A histidine on a β-strand stood out at this site on GspS-beta, a type II secretion system pilot lipoprotein from Vibrio: both chains of the starting antibody Fv converged on it. Every structure and effect on binding below was a computational judgment, never a measurement.

Target: MTSLTRYTLLSLIAVFLFGCSGNTDKQRQIEAIAQHRATTLSNSLPIEHGPLTIMQAKAVGNSVQLMMIYNGEAASSAQQLLEGSIRYYCNNSEVKANLVHGVIYNIKLRSPRGKLLAERVITENSCAKKAE

Starting Fv: VH: QVQLVQSGAEVKKPGASVKVSCKGSGYTFTEYNIHWVRQAPGQRLEWIGEIDTFSREAKYNQKFKGRVTLTVDISASTAYMELSSLRSEDTAVYYCARQPFMLPFFDLDIWGQGTLVTVSS VL: DVVMTQSPLSLPVTPGEPASISCRSSQSLFNDLGYNALNWYLQKPGQSPQLLIYGASYRASGVPDRFSGSGSGTDFTLKISRVEAEDVGVYYCMQSVQTPYTFGQGTKVEIK

Folding the sequences together gives this model.
Amino acid sequence: MTSLTRYTLLSLIAVFLFGCSGNTDKQRQIEAIAQHRATTLSNSLPIEHGPLTIMQAKAVGNSVQLMMIYNGEAASSAQQLLEGSIRYYCNNSEVKANLVHGVIYNIKLRSPRGKLLAERVITENSCAKKAE
Amino acid sequence: QVQLVQSGAEVKKPGASVKVSCKGSGYTFTEYNIHWVRQAPGQRLEWIGEIDTFSREAKYNQKFKGRVTLTVDISASTAYMELSSLRSEDTAVYYCARQPFMLPFFDLDIWGQGTLVTVSS
Amino acid sequence: DVVMTQSPLSLPVTPGEPASISCRSSQSLFNDLGYNALNWYLQKPGQSPQLLIYGASYRASGVPDRFSGSGSGTDFTLKISRVEAEDVGVYYCMQSVQTPYTFGQGTKVEIK
Repeated sequence: MTSLTRYTLLSLIAVFLFGCSGNTDKQRQIEAIAQHRATTLSNSLPIEHGPLTIMQAKAVGNSVQLMMIYNGEAASSAQQLLEGSIRYYCNNSEVKANLVHGVIYNIKLRSPRGKLLAERVITENSCAKKAE
Repeated sequence: QVQLVQSGAEVKKPGASVKVSCKGSGYTFTEYNIHWVRQAPGQRLEWIGEIDTFSREAKYNQKFKGRVTLTVDISASTAYMELSSLRSEDTAVYYCARQPFMLPFFDLDIWGQGTLVTVSS
Repeated sequence: DVVMTQSPLSLPVTPGEPASISCRSSQSLFNDLGYNALNWYLQKPGQSPQLLIYGASYRASGVPDRFSGSGSGTDFTLKISRVEAEDVGVYYCMQSVQTPYTFGQGTKVEIK
């Protein structure tokens, strides 16, 4: 929930109109970026690489939500690949650009039968910590 | 149909430059990096560099740094490799290839047909 | 630079028989993304290279299951369980653990 309270809608005589301002416009911009990214990526899905498949991408508010299937053998390999994928996304030029604009990514990793194996949220701040 | 189509063969004199084009079709151009690889007659494949088609940032094999420039024209879905100060050793077939970057596994899944560049006096 | 060494460099084969190609790297190809950054490519006569294997062991789309990759660290193998006439060409391994990305010398597979 964004607690934007900056109101500016006055033409003359320092009279301020209360309502959403530049923060509301920025929020709409972030949501539009997320929607555009999810739509563009969805046109290319599914994308399969090794034991990982991106099955779905959708936008929810500021978030691009990715649903991935892990079709490998060992749970420990799933964790290594998920952490590697997060590092990869944090260094991906398009993802970085979107994170800087305020978009976040939510990665849900599931088994082929639909069991949620892990969920990770990627933000500009979380990537700054992982880049070290 | 996904494909990379390169410009035609070139014959150049030593000291000249060559610019090879690589047009992608059938896919979203900015979702793949473009790599350039060459093969001199009877020699192994040699990586020249790569360009991120989203950011336009290039990385080069240091062997070629200073002589090679990689660029993209996103609106034309086309990547370019320019190699300057040509030598006879630069005679090779030059390939472009794309790399998906939505998942962490590296591969060059689609290659152009190659462009023969011949450098002779 | 990571040096990639293939063996053998020439491999005459009889159709229907297995074939095996070795690739050794001068340093580990296991990367910080959690996989071995090794590809195999086939360059058929007069053609561009085509991807066979990535991540040491995953077949690319459309590659027949007679091709398999294995290995880790510094030692890798491509196997063809039953060679077919269409499998002739030069096979290259490639590392992508660090730039410059480097290829092996190639293994020329031909029907004897």

Heavy- and light-chain residues carry the prefixes H: and L:, and target residues carry none. Numbering is sequential along each chain.

The first variant, H:Phe105Trp, enlarged a CDR-H3 ring that lay against that histidine, His49, as well as Pro51 and Leu81. Of the two designs, the predicted better binder was by far the start, which remained the reference, meaning the best design so far. The variant could not be placed reliably on the target, so no contacts explained the loss.

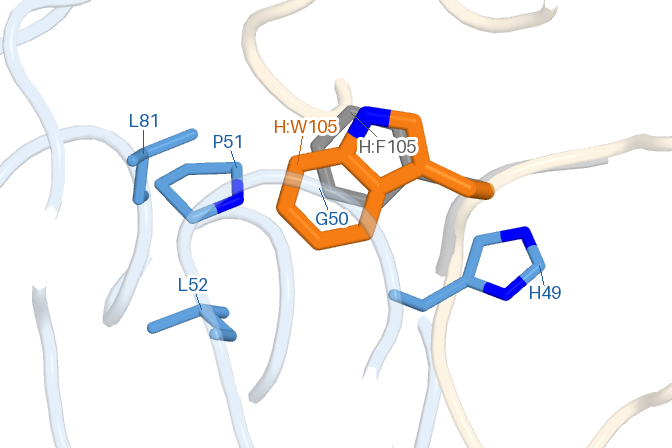
H:Phe105Trp near His49, Pro51 and Leu81, with the old side chain gray, the new one orange and target residues blue. Here and below, any dashes link polar atoms that lie close in one sampled model; the discussion ignores those that don't recur across predictions.

H:Phe101Gln replaced a CDR-H3 residue whose ring rested on Asn92 and whose backbone hydrogen-bonded to Tyr88 and Asn92. It was predicted to render the antibody a far more potent binder, and the variant became the reference. The backbone bonds survived without the ring, while H:Met102 reached Val95 and H:Thr28 bonded to Ser44. A neutral, polar side chain probably suited these polar surroundings better.

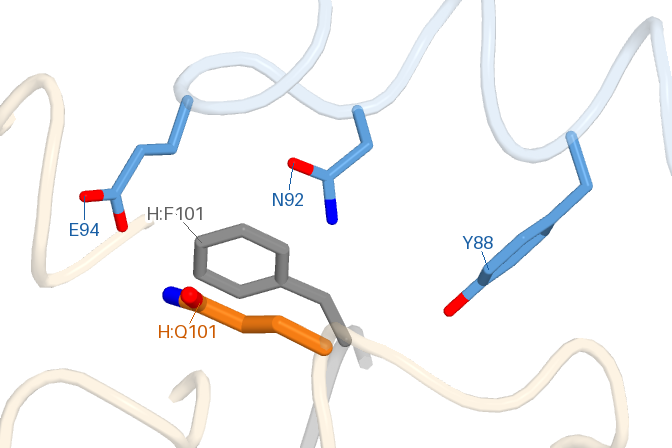
H:Phe101Gln beside Tyr88, Asn92 and Glu94.

H:Ser55Gln lengthened a CDR-H2 residue that only grazed Ser93. One would expect this variant to bind much more weakly than the reference. Glutamine lay against Ser93 and bonded to its backbone, but CDR-H3 lost contacts with Val95 and Leu52. The extra length may have shifted the central loop.

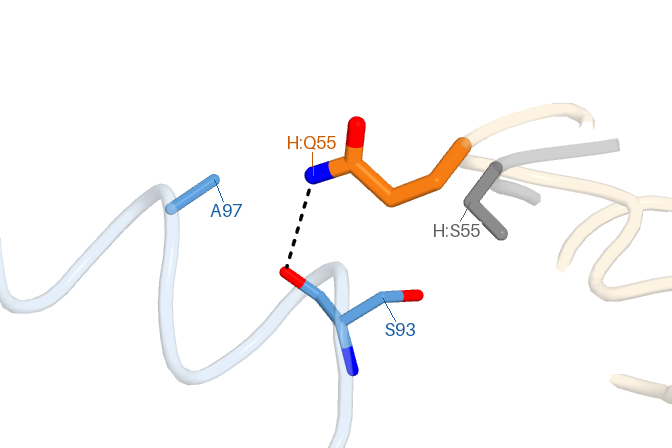
H:Ser55Gln beside Ser93 and Ala97.

H:Leu103Ile moved the branch point of a CDR-H3 side chain nestled among Ile47, His49, Leu52, Ile54 and Met68. By prediction, it left the antibody binding more tightly, and it was carried forward. Isoleucine traded Met68 for Glu48, and H:Asp109 gained a hydrogen bond to His49. Branching nearer the backbone perhaps fitted these strands better while preserving hydrophobic contact.

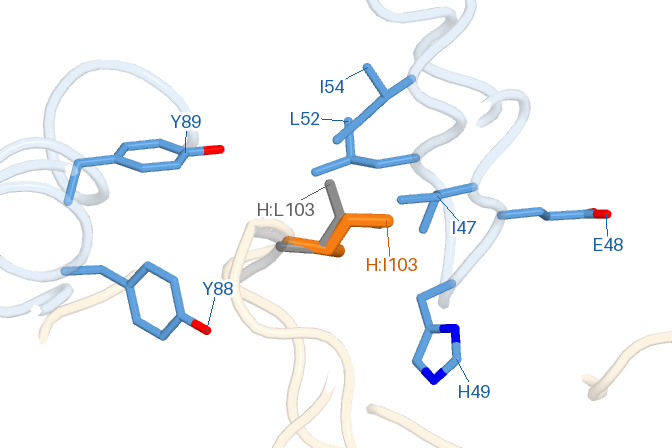
H:Leu103Ile among Ile47, Glu48, His49, Leu52 and Ile54.

H:Gln101Glu put a charge on the residue whose backbone held Tyr88 and Asn92. Between variant and reference, the computed advantage lay heavily with the reference. Glutamate kept those bonds and added another to Asn92, but sat close to Glu94. Since glutamine and glutamate are nearly the same shape, repulsion between the acids was the likely cause.

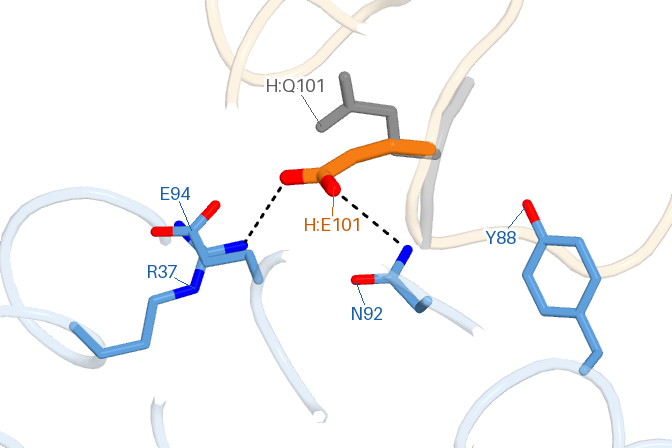
H:Gln101Glu near Arg37, Tyr88, Asn92 and Glu94.

H:Glu31Arg reversed a CDR-H1 charge that formed a salt bridge with Arg37 but also lay near Glu94. The replacement was modelled as making binding far less potent. Arginine paired with Glu94, bonded to Thr40 and touched Leu41, while the Arg37 bridge and the bond from H:Thr28 to Ser44 disappeared. The new pairing apparently could not compensate.

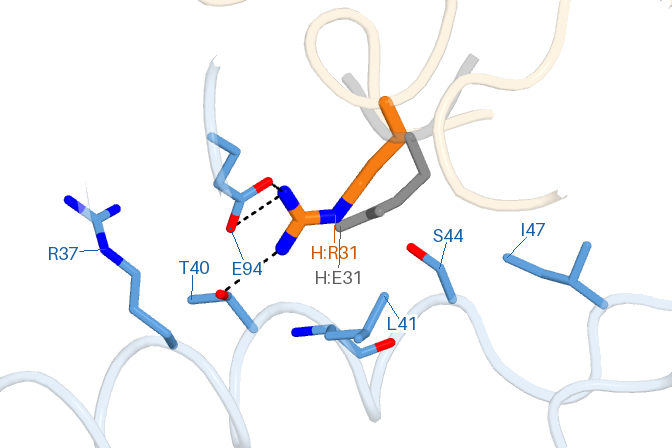
H:Glu31Arg near Arg37, Thr40, Leu41 and Glu94.

H:Met102Trp put a rigid double ring where a flexible CDR-H3 side chain touched Tyr89 and Val95. Much weaker binding than the reference's would be expected. Tryptophan additionally reached Leu41, Leu66 and Tyr105, but H:Ile103 and H:Pro104 came away from Leu52, and H:Pro100 from His49. Its bulk seemed to unseat its neighbors.

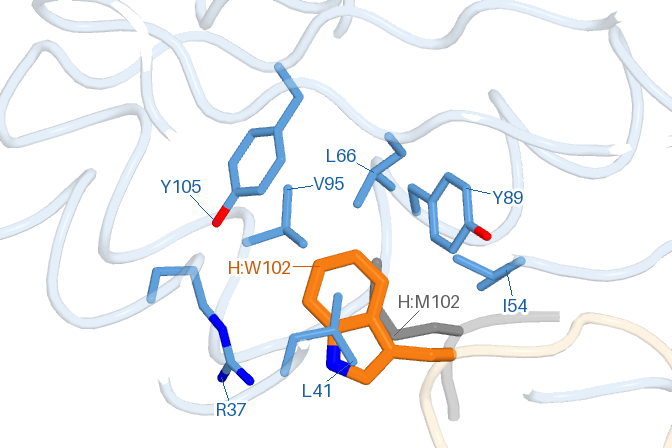
H:Met102Trp among Leu41, Leu66, Tyr89, Val95 and Tyr105.

H:Phe54Tyr added a hydroxyl to a CDR-H2 ring lying over Ser93 and Glu94. It left predicted binding about as tight as before, and the reference kept phenylalanine. Tyrosine covered the same residues, and its hydroxyl apparently found no useful partner.

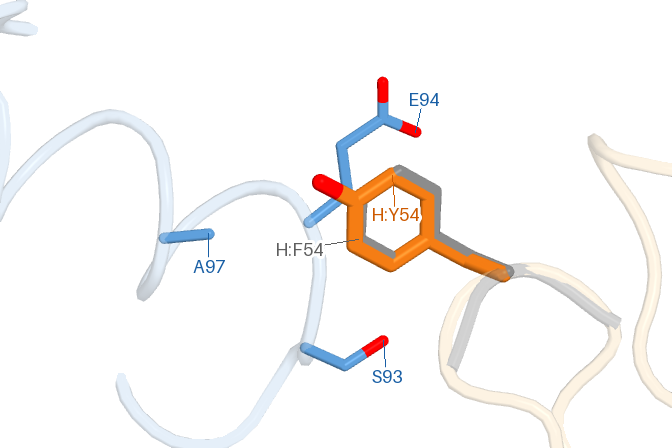
H:Phe54Tyr beside Ser93, Glu94 and Ala97.

H:Tyr32Arg replaced a CDR-H1 ring that merely brushed Ile47 and His49. Of the two designs, the reference was computed to be much the better binder. Arginine made no lasting contact with the target, and the hydrogen bonds from H:Thr28 to Ser44 and from the H:Ile103 backbone to Tyr88 were lost. Tyrosine may have served mainly to brace the antibody's own loops.

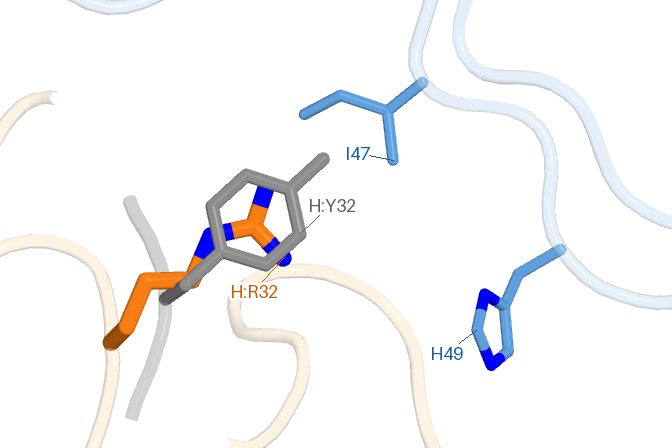
H:Tyr32Arg near Ile47 and His49.

H:Gln99Arg placed a longer, positive side chain at a CDR-H3 position that scarcely reached Tyr88. The prediction was a more potent binder, and this variant became the reference. Arginine lay against Tyr88 and hydrogen-bonded to it, as its flat, donor-rich guanidinium group is suited to do. This probably outweighed the lost bonds from the H:Pro100 backbone to Tyr88 and from H:Asp109 to His49.

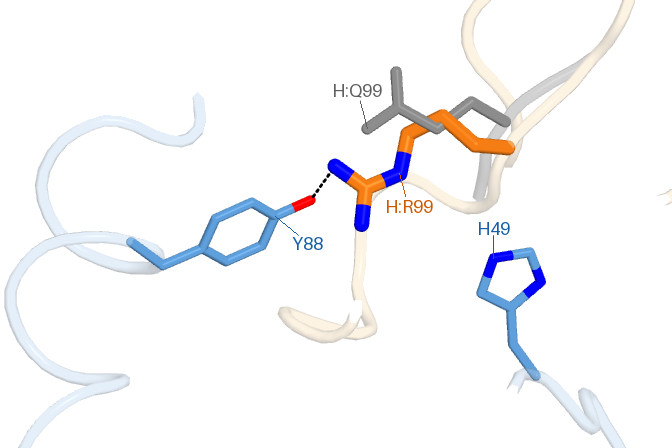
H:Gln99Arg near His49 and Tyr88.

H:Phe105Ile exchanged the ring, by then resting on Pro51 alone, for a smaller, branched side chain. One would expect the variant to bind far more weakly than the reference. No dependable arrangement of the complex emerged. Taken with the tryptophan result, this suggested that the position needed phenylalanine's size and shape, beyond simple hydrophobicity.

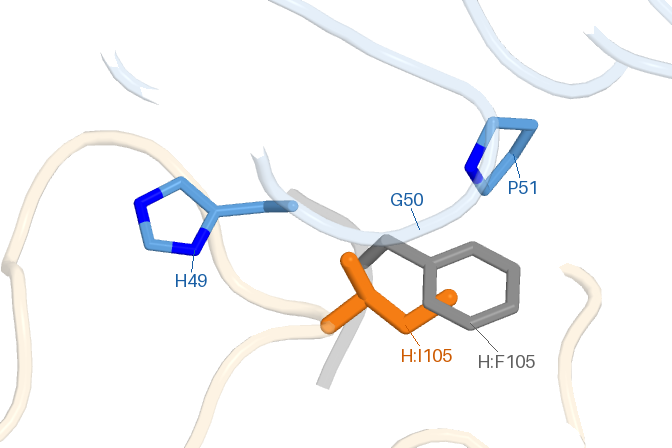
H:Phe105Ile beside His49, Gly50 and Pro51.

H:Met102Trp was then made in the reference carrying H:Arg99, where methionine still touched Tyr89 and Val95. Again it left the modelled antibody binding much less tightly. Tryptophan met Leu41 and Tyr89, while H:Pro100 lost Ile47 and His49, and H:Thr28 lost Ser44. In both backgrounds, accommodating the large ring appeared to disturb the rest of the loop.

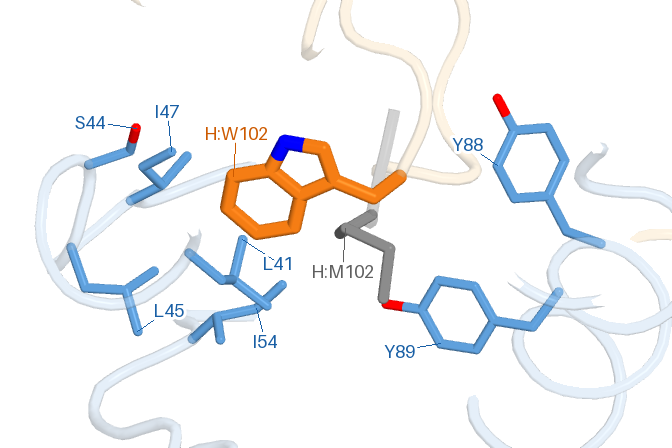
H:Met102Trp among Leu41, Ile47, Ile54, Tyr88 and Tyr89.

H:Asp52Asn neutralized a CDR-H2 residue that hydrogen-bonded to Ser93. Of the pair, the predicted better binder was the reference. Asparagine kept the bond and H:Ser55 added one, though H:Phe54 slipped off Ser93. A charged acceptor may have held the serine more firmly, but the contacts did not settle the cause.

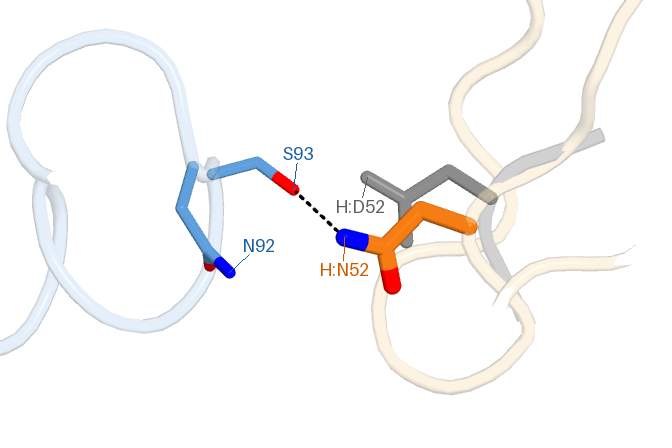
H:Asp52Asn beside Asn92 and Ser93.

H:Thr28Ile made a nonpolar residue of the CDR-H1 threonine that bonded to Ser44. It was computed to render the antibody less potent at binding than the reference. Isoleucine leaned on Asn43 instead, probably a poor exchange for a hydrogen bond on this polar edge.

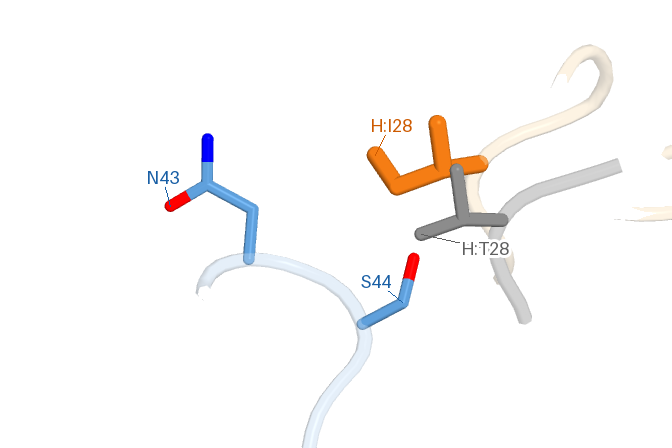
H:Thr28Ile beside Asn43 and Ser44.

The best design overall carried H:Phe101Gln, H:Leu103Ile and H:Gln99Arg. It was predicted to bind far better than the start, through a confidently modelled interface.

Final Fv: VH: QVQLVQSGAEVKKPGASVKVSCKGSGYTFTEYNIHWVRQAPGQRLEWIGEIDTFSREAKYNQKFKGRVTLTVDISASTAYMELSSLRSEDTAVYYCARRPQMIPFFDLDIWGQGTLVTVSS VL: DVVMTQSPLSLPVTPGEPASISCRSSQSLFNDLGYNALNWYLQKPGQSPQLLIYGASYRASGVPDRFSGSGSGTDFTLKISRVEAEDVGVYYCMQSVQTPYTFGQGTKVEIK

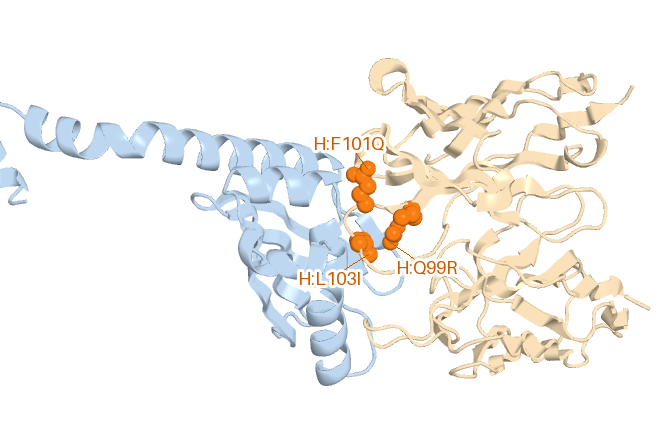
The final complex, with the target pale blue, the antibody pale orange and the side chains that differ from the start as orange spheres.

The predictions favored a binder whose CDR-H3 spanned the strands around His49 and the helix bearing Tyr88. That loop did best with H:Arg99 against Tyr88, a neutral, polar H:Gln101, a slender, flexible H:Met102, a β-branched H:Ile103 on the hydrophobic strand residues, and the ring of H:Phe105 on Pro51. Its backbone supplied hydrogen bonds to Tyr88, Tyr89 and Asn92.

Around this core, the predictions preferred a hydroxyl at H:28 for Ser44, an acid at H:31 for Arg37 and another at H:52 for Ser93. They also favored tyrosine at H:32 and a small residue at H:55, while H:54 accepted phenylalanine or tyrosine. The light chain, never varied, contributed a salt bridge from L:Asp32 to Arg87 and contacts through L:Leu33, L:Tyr54 and L:Tyr58. The predictions argued against a negative charge at H:101 beside Glu94, reshaping H:Phe105, and added bulk at H:55 or H:102, even where the larger side chain touched more of the target.